Student: How can a minibinder hold a site that mixes exposed strand backbone, polar side chains and hydrophobic patches? The target is a DUF4183 domain-containing protein from Bacillaceae.

Target sequence: MNNNFCYCPPVPPTPPPPSNVLKAETSQYTAISDGVKTVYTNQDKVPEYSTSDILNPNDVSYINLFINGILQPATIYNVQPGSLQLLVDQSDIPRNGVPIILQFIKILSN

Starting binder: GSITQIKVGNYSLFADEDKNLMSVIDEKTGTFFLILEKDGKLYLLVTPISGSSTAELYPLTKEELKEKVEELFKDNPELAEEIKKLIS

This is the structural model for those sequences.
């Protein structure tokens, strides 16, 4: 019955009324696998496909890792400021040319 | 493990039940719908992956999440049912 408010799709930027939704800002670090490395740093950043370095996990609300566009479980990687380590066996290292994407999510709270 | 990959129209569902992962991508818009758990609470994250942008995070109970899924994917009832099965 309340679908009419949901139906303000691709309409000009009218701020939504207050709701139980939380707004967040995202940023992205992108690197390309060489088929062998398991540790990625800010020096591996592809600037054209990145909007940030590898951020401090304590400064963001959530972190997603995508390998070849596929979301990865948090148990197979570790993030520190400027460093991403894949916790995978050699047989599971992403193949050469595969994109490695960290998405950083910062919830905007008031 | 128990991997589910389903394509319905422009949507692609990927789930790995052993790792408790579920995502849906609207390939027409590049929008991801992710189910996250943090501190024992469930969230639906709706986000593009296109550099810096704005995303929405919905804190929902499991039943509210099922209702939200039915609303979001009402034009694709097969997809909605598959997602609801995975929420269990």
């Amino acid at each position: 019955m309340n679908n009419n408010f949901c139906y303000c799709p691709p309409v000009p930027p009218t701020p939504p009324p207050p709701s139980n939704v939380l707004k967040a800002e995202t940023s992205q670090y992108t690197a390309i696998s060489d088929g062998v490395k398991t540790v990625y740093t800010n020096q591996d950043k592809v600037p054209e496909y990145s909007t940030s370095d590898i951020l401090n996990p304590n400064d963001v609300s959530y972190i997603n890792l995508f390998i070849n566009g596929i979301l990865q479980p948090a148990t197979i990687y570790n993030v520190q400021p400027g460093s991403l380590q894949l916790l995978v066996d050699q047989s599971d290292i992403p193949r050469n040319g595969v994109p490695i994407i960290l998405q950083f999510i910062k919830i905007l709270s008031n | 493990g128990s991997i589910t990959q389903i394509k319905v129209g422009n949507y692609s569902l990927f789930a790995d039940e052993d790792k408790n992962l579920m995502s849906v991508i609207d390939e027409k818009t590049g929008t991801f719908f992710l189910i996250l758990e943090k501190d024992g609470k469930l969230y639906l994250l709706v986000t593009p992956i296109s550099g810096s942008s704005t995303a929405e995070l919905y804190p929902l109970t499991k039943e509210e999440l099922k209702e939200k899924v039915e609303e979001l994917f009402k034009d694709n009832p097969e997809l909605a049912e598959e997602i609801k099965k995975l929420i269990s």

Tutor: It has to replace the hydrogen bonds it takes from water while covering nonpolar surface. At the start, binder Ser53, Ala55 and Leu57 pair backbones with target Thr26, Ala24 and Leu22, while other strands cover target Tyr62, Phe66 and Ile105. All structures and binding effects here are computed estimates, still needing experimental confirmation.

Student: The first candidate changes binder serine 52 to leucine and alanine 55 to phenylalanine. How does it fare?

Tutor: It scores below the start and is set aside. Loop residue 52 gains contact with target Ser27 but loses its hydrogen bond to target Thr51. Phe55 keeps the strand pairing without adding packing, and the binder shifts. Either mutation could be responsible.

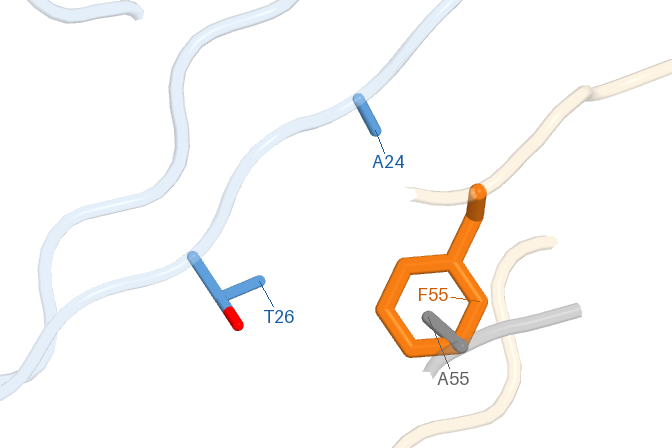
Alanine 55 to phenylalanine near target Ala24 and Thr26, with the old binder laid onto the new pose; in close-ups, old side chains are gray, new ones orange and target residues blue. These views use one predicted model apiece and draw its polar contacts as dashes; the description keeps to bonds found in a majority of the models.

Student: What about phenylalanine 14 to isoleucine, phenylalanine 32 to leucine and glycine 51 to lysine?

Tutor: Predicted binding is greatly improved, making this the working design. The binder repositions: strand residue 14 moves from target Ile70 to Leu71, Gln72 and Pro73, and binder Ile25 picks up target Phe66 and Leu71. Leu32 leaves target Phe66, and Lys51 loses the glycine's backbone hydrogen bonds. Shedding aromatic bulk may improve the overall fit, but no mutation is isolated.

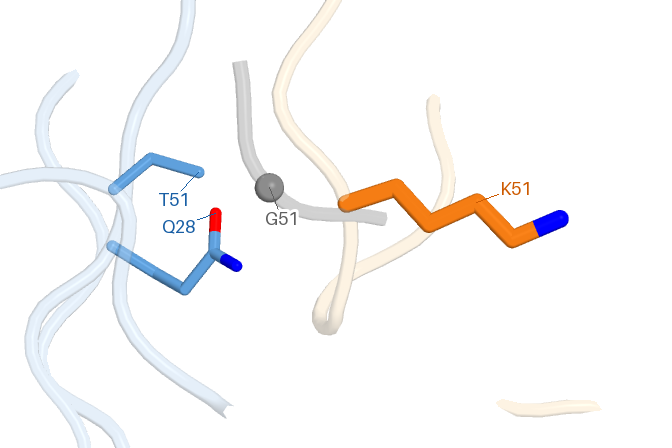
Glycine 51 to lysine, with target Gln28 and Thr51.

Student: And alanine 55 to tryptophan alone?

Tutor: It scores far below the working design. Tryptophan packs against target Ala24 and hydrogen-bonds to Thr26, but binder Leu45 loses that same alanine, and the backbone bond from binder Pro48 to target Gln103 disappears. The large ring probably disturbs its neighbours' fit.

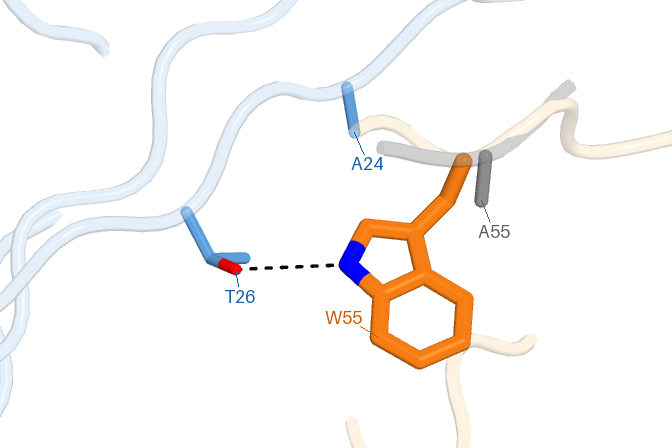
Alanine 55 to tryptophan, beside target Ala24 and Thr26.

Student: Suppose isoleucine 25 goes to arginine, serine 53 to alanine and leucine 57 to glutamate.

Tutor: That is predicted to destabilize the complex severely, leaving no reliable placement for the binder. Ile25 covers target Phe66 and Leu71, and Leu57 covers target Leu22 and Ala24, so charges there plausibly suit the surface poorly. Alanine also removes a hydroxyl that bonds to target Thr26.

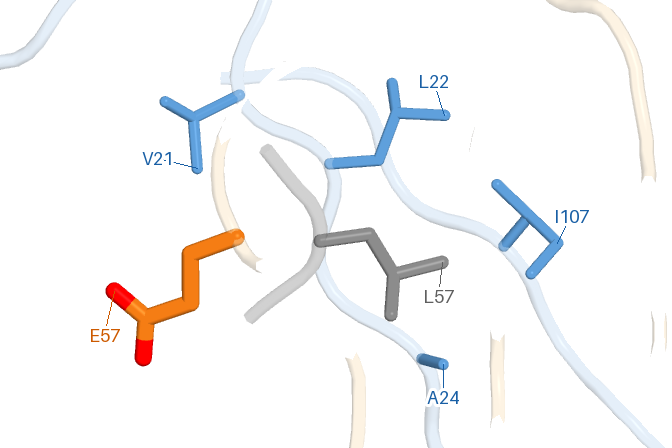
Leucine 57 to glutamate, laid onto the earlier pose near target Val21, Leu22, Ala24 and Ile107.

Student: How about isoleucine 14 to glutamate, threonine 47 to glutamate and alanine 55 to serine?

Tutor: Predicted binding is much reduced. Glu47 gains a hydrogen bond to target Thr26 and Ser55 keeps its strand pairing, but Glu14 only grazes the target's Leu71 to Pro73 stretch. Losing that packing may contribute, as may lost backbone bonds to target Gln103 and Gln28.

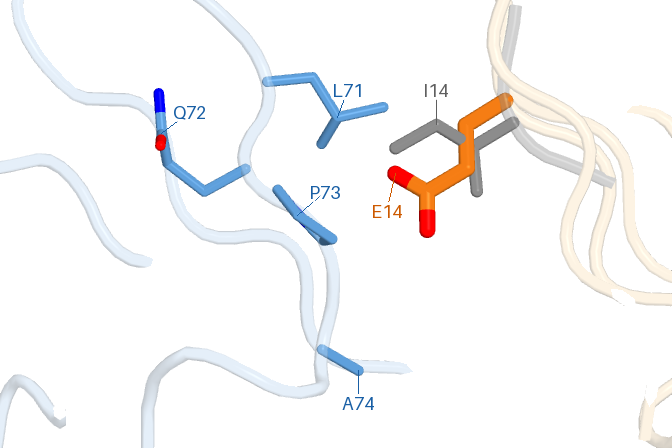
Isoleucine 14 to glutamate, with target Leu71, Gln72, Pro73 and Ala74.

Student: What follows from isoleucine 49 to threonine, serine 50 to alanine and serine 53 to aspartate?

Tutor: These are predicted to weaken binding sharply. Loop residue 49 leaves target Phe66, residue 50 loses its backbone bond to target Gln28, and strand residue 53 no longer pairs with target Thr26. This part of the binder appears to peel away.

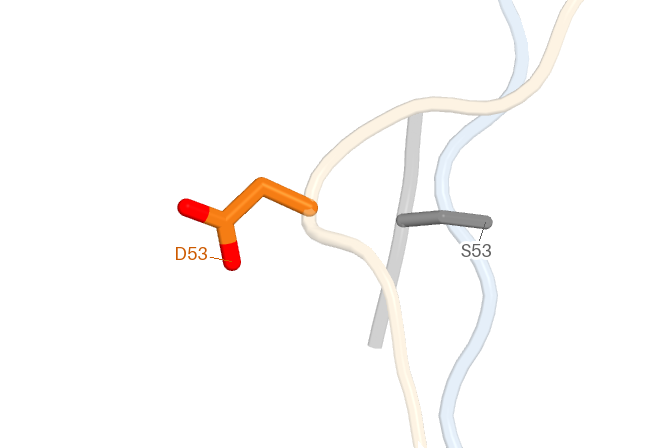
Serine 53 to aspartate, with the old binder laid onto the new pose and no target residue near enough to draw.

Student: And just proline 59 to leucine?

Tutor: It scores far below the working design, and the binder's position becomes uncertain. Pro59 rests against target Asn20, just beyond the pairing strand. Its ring may hold the backbone in a useful shape, since that contact alone hardly explains the loss.

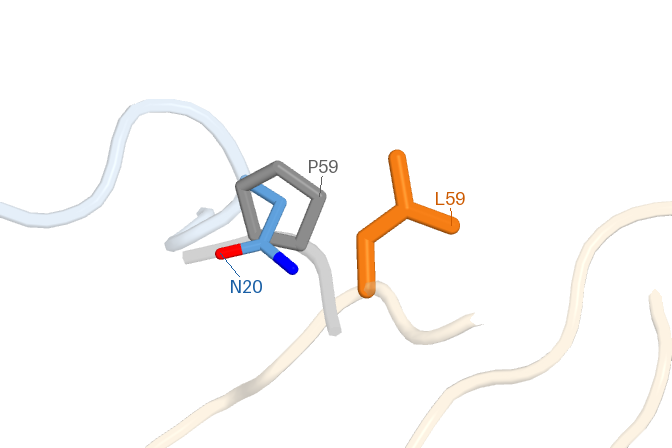
Proline 59 to leucine, near target Asn20.

Student: What of leucine 32 to asparagine, threonine 47 to arginine and lysine 51 to threonine?

Tutor: Predicted binding is heavily reduced, with no dependable model of the complex. Of the original residues, only Thr47 packs closely, against target Thr26. Arginine might crowd that spot, but the contacts cannot settle the cause.

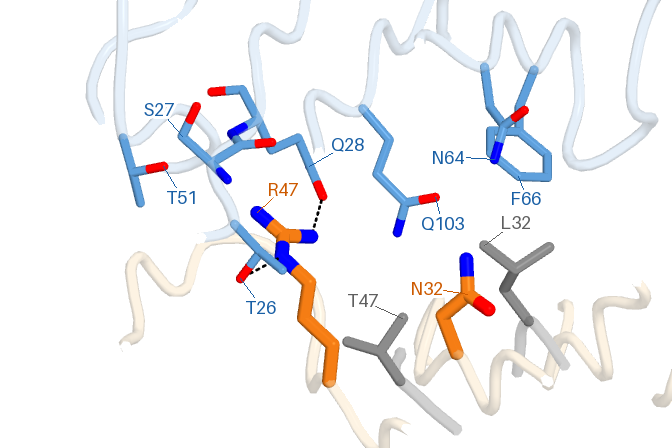
Threonine 47 to arginine and leucine 32 to asparagine, with target residues including Thr26, Asn64, Phe66 and Gln103.

Student: Consider glutamate 56 to alanine with leucine 57 to isoleucine.

Tutor: The pair is predicted to destabilize the complex substantially. Local contacts explain little: residue 56 remains marginal, and Ile57 still pairs with target Leu22 and packs against it and Ala24. Farther away, backbone bonds to target Gln28 and Gln103 vanish, suggesting a subtle change in seating.

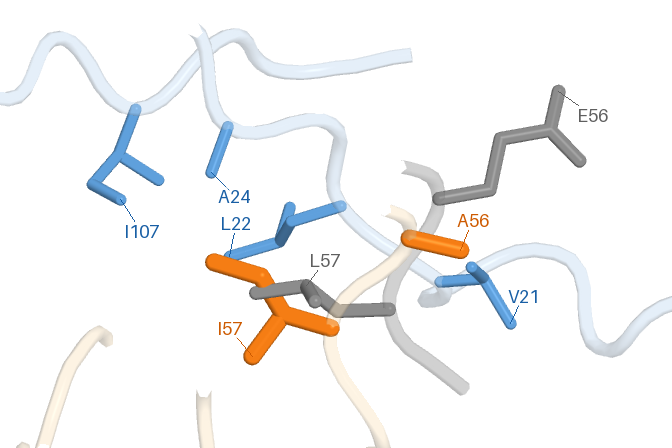
Leucine 57 to isoleucine and glutamate 56 to alanine, with target Val21, Leu22, Ala24 and Ile107.

Student: What happens with isoleucine 25 to lysine, lysine 38 to valine and alanine 55 to glutamate?

Tutor: This candidate scores far below the working design. Lys25 keeps target Phe66 and bonds to the Gly69 backbone, but lets go of Leu71. Val38 still meets target Leu22, and Glu55 keeps its pairing. The new bond evidently cannot offset the losses, which include backbone bonds to target Gln28 and Gln103.

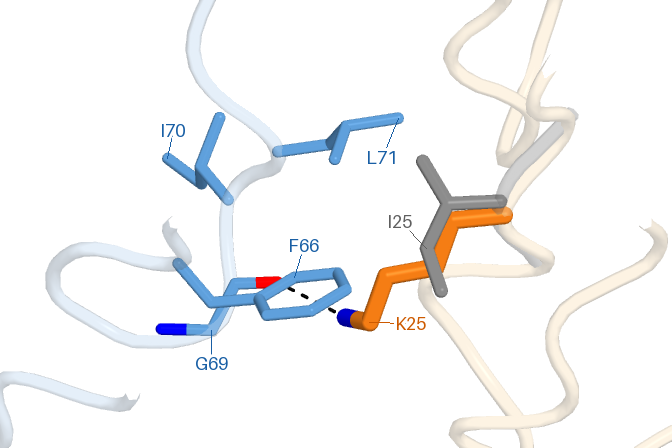
Isoleucine 25 to lysine, with target Phe66, Gly69, Ile70 and Leu71.

Student: And leucine 21 to aspartate, proline 48 to glycine and isoleucine 49 to arginine?

Tutor: They are predicted to weaken binding greatly. Asp21 bonds to target Tyr62 and Arg49 to the target Gly69 backbone, but Gly48 loses proline's bond to target Gln103. Added flexibility and the cost of stripping water from charges may outweigh the gains.

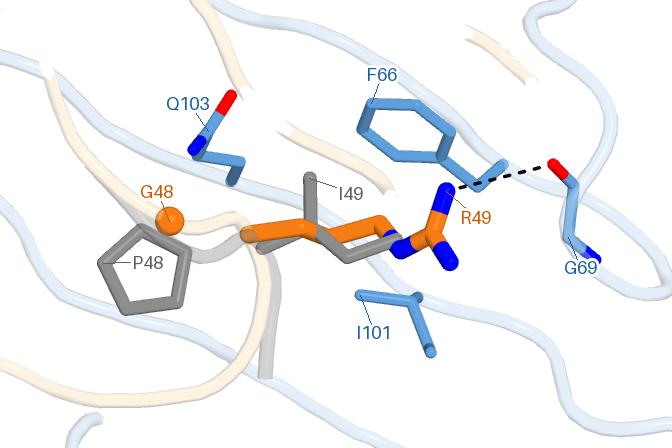
Isoleucine 49 to arginine and proline 48 to glycine, with target Phe66, Gly69, Ile101 and Gln103.

Student: What about leucine 21 to valine by itself?

Tutor: Predicted binding is improved, and valine joins the working design. Both residues pack against target Tyr62, so the contacts do not explain the gain. Valine's smaller size and preference for strands may suit this strand position.

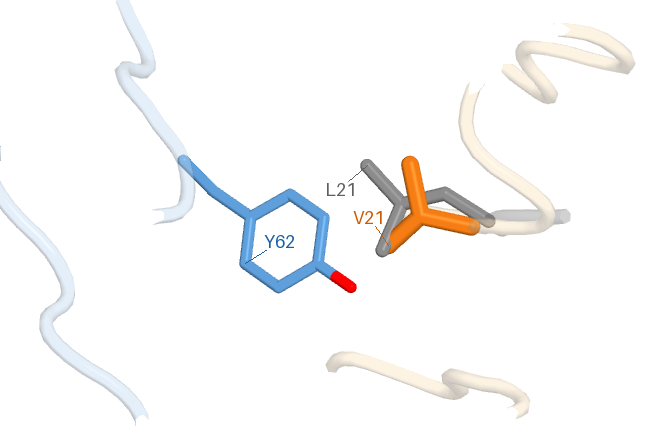
Leucine 21 to valine, beside target Tyr62.

Student: How do glutamate 56 to arginine and leucine 57 to glutamate fare?

Tutor: They are predicted to destabilize the complex badly, and no trustworthy arrangement emerges. Glu56 makes little contact, whereas Leu57 covers target Leu22 and Ala24. A carboxylate on that nonpolar patch is again suspect, though never tested alone.

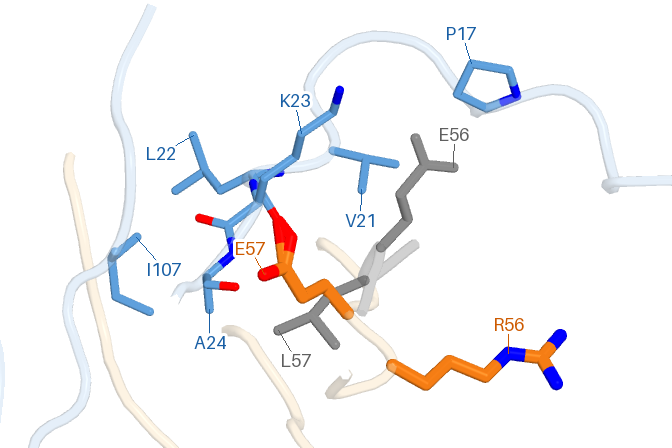
Leucine 57 to glutamate and glutamate 56 to arginine, with target residues including Val21, Leu22, Lys23 and Ala24.

Student: And isoleucine 25 to asparagine with glutamate 56 to tyrosine?

Tutor: This is predicted to strengthen binding, and both mutations enter the working design. Asn25 retains target Phe66 and Leu71 while adding a hydrogen bond to the Gly69 backbone. Tyr56 lies against target Val21 and Lys23, where its ring can cover nonpolar carbons. Binder Leu32 also gains target Asn64 and Phe66. Either mutation could account for the gain.

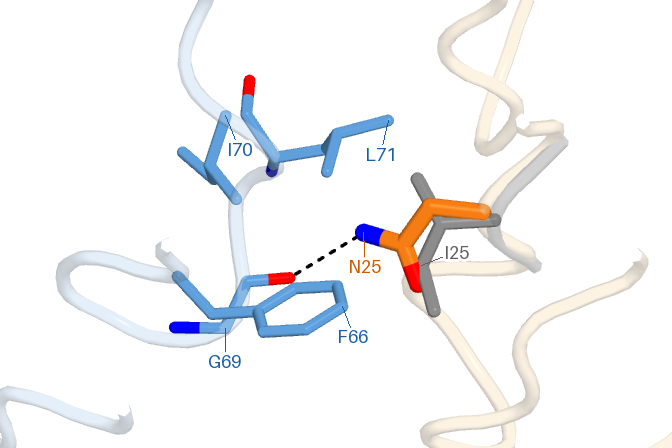
Isoleucine 25 to asparagine, with target Phe66, Gly69, Ile70 and Leu71.

Student: What if asparagine 25 goes to aspartate?

Tutor: Predicted binding is essentially unchanged, so asparagine stays. Aspartate keeps the packing and bonds to the backbone of target Leu71 instead of Gly69. Charge itself seems tolerable here on a short side chain.

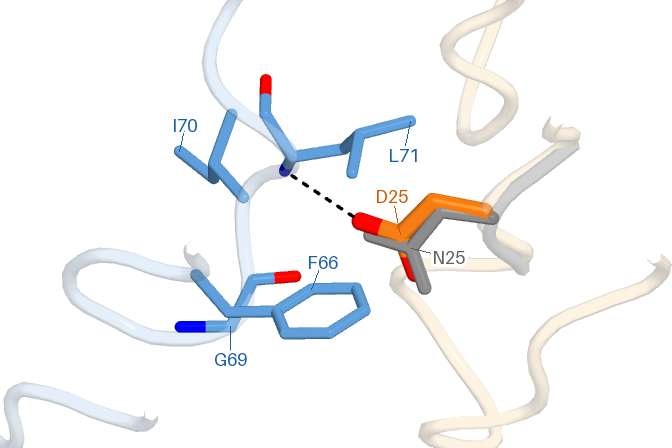
Asparagine 25 to aspartate, with target Phe66, Gly69, Ile70 and Leu71.

Student: What about glutamine 5 to methionine, leucine 45 to valine and proline 59 to tyrosine?

Tutor: That scores far below the working design, with its docking unresolved. The original residues touch target Pro73, Ala24 and Ile105, and Asn20, respectively. Valine may be too short to replace Leu45, and losing Pro59 fits the earlier leucine result.

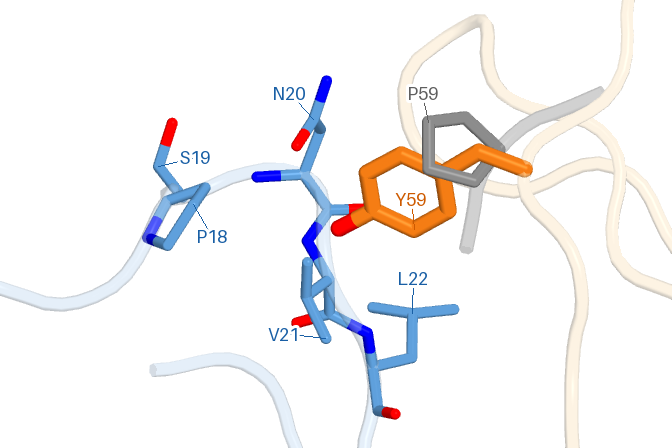
Proline 59 to tyrosine, laid onto the earlier pose near target Pro18 through Leu22.

Student: And tyrosine 58 to tryptophan?

Tutor: It scores about level, and tyrosine remains. The larger ring keeps target Val21 and reaches Pro18, but extra contact from this loop apparently adds little.

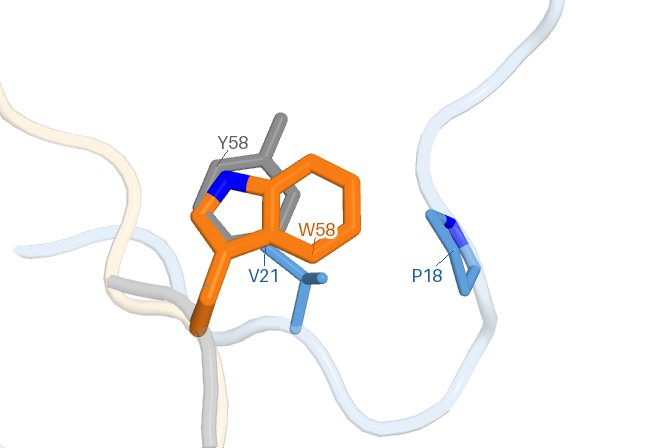
Tyrosine 58 to tryptophan, with target Pro18 and Val21.

Student: How about isoleucine 14 to phenylalanine, serine 53 to isoleucine and alanine 55 to phenylalanine?

Tutor: Predicted binding is reduced. Phe14 covers the same target residues, Leu71 to Pro73, and the strand pairing survives, but Ile53 lacks serine's side-chain bond to target Thr26. Binder Ser23 also loses its bond to target Asn64. The added bulk may unsettle the fit.

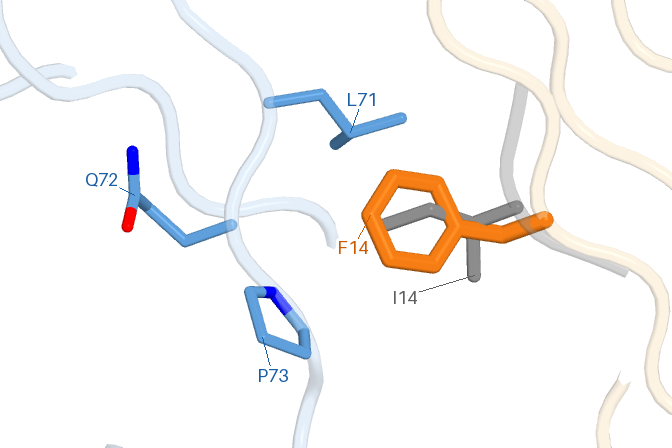
Isoleucine 14 to phenylalanine, with target Leu71, Gln72 and Pro73.

Student: And glutamate 27 to threonine with lysine 38 to tyrosine?

Tutor: Predicted binding is about unchanged, so neither is kept. Thr27 still touches target Ile70, while Tyr38 keeps target Leu22 and adds a hydrogen bond to Ser109. That bond may merely replace one with water.

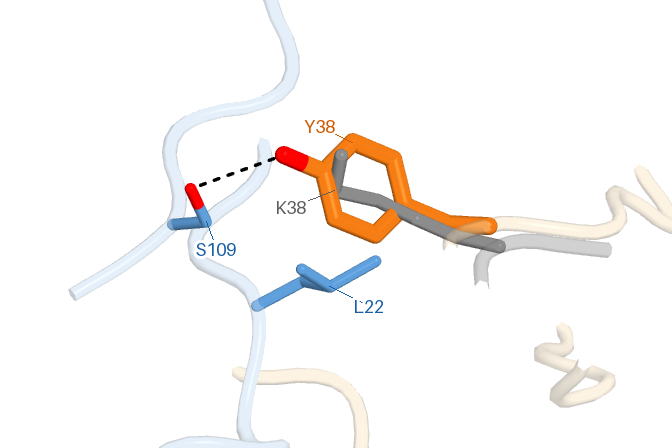
Lysine 38 to tyrosine, with target Leu22 and Ser109.

Student: Which design is best overall?

Tutor: The working design carrying Ile14, Val21, Asn25, Leu32, Lys51 and Tyr56. It scores far above the start, with a confidently predicted interface.

Final binder: GSITQIKVGNYSLIADEDKNVMSVNDEKTGTLFLILEKDGKLYLLVTPISKSSTAYLYPLTKEELKEKVEELFKDNPELAEEIKKLIS

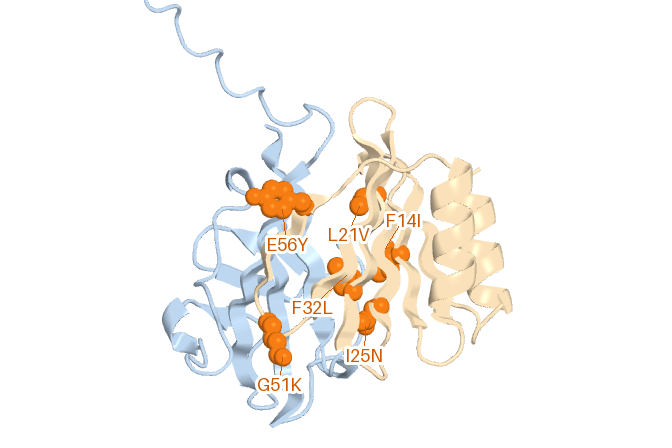
The final complex, with the target pale blue, the binder pale orange and side chains that differ from the start as orange spheres.

Student: What does this target want from a binder?

Tutor: The predictions favor a strand paired with target Leu22, Ala24 and Thr26, carrying serine at 53, alanine at 55 and leucine at 57, with proline at 59 just beyond. They also favor keeping backbone bonds from binder Pro48 to target Gln103, and from the following loop to target Gln28.

Around that, they favor aliphatic packing: binder Ile14 on target Leu71 to Pro73, Val21 on target Tyr62, Leu32 and Ile49 on target Phe66, and Leu45 on target Ile105. Binder position 25 accepts a short hydrogen-bonding side chain, and aromatics fit at 56 and 58.

They argue against bulk at 55 and replacing Pro59. Less certainly, since those mutations come in groups, they disfavor charges at 14, 49 and 57 and long cations at 25. An added contact appears to help only when the existing fit survives.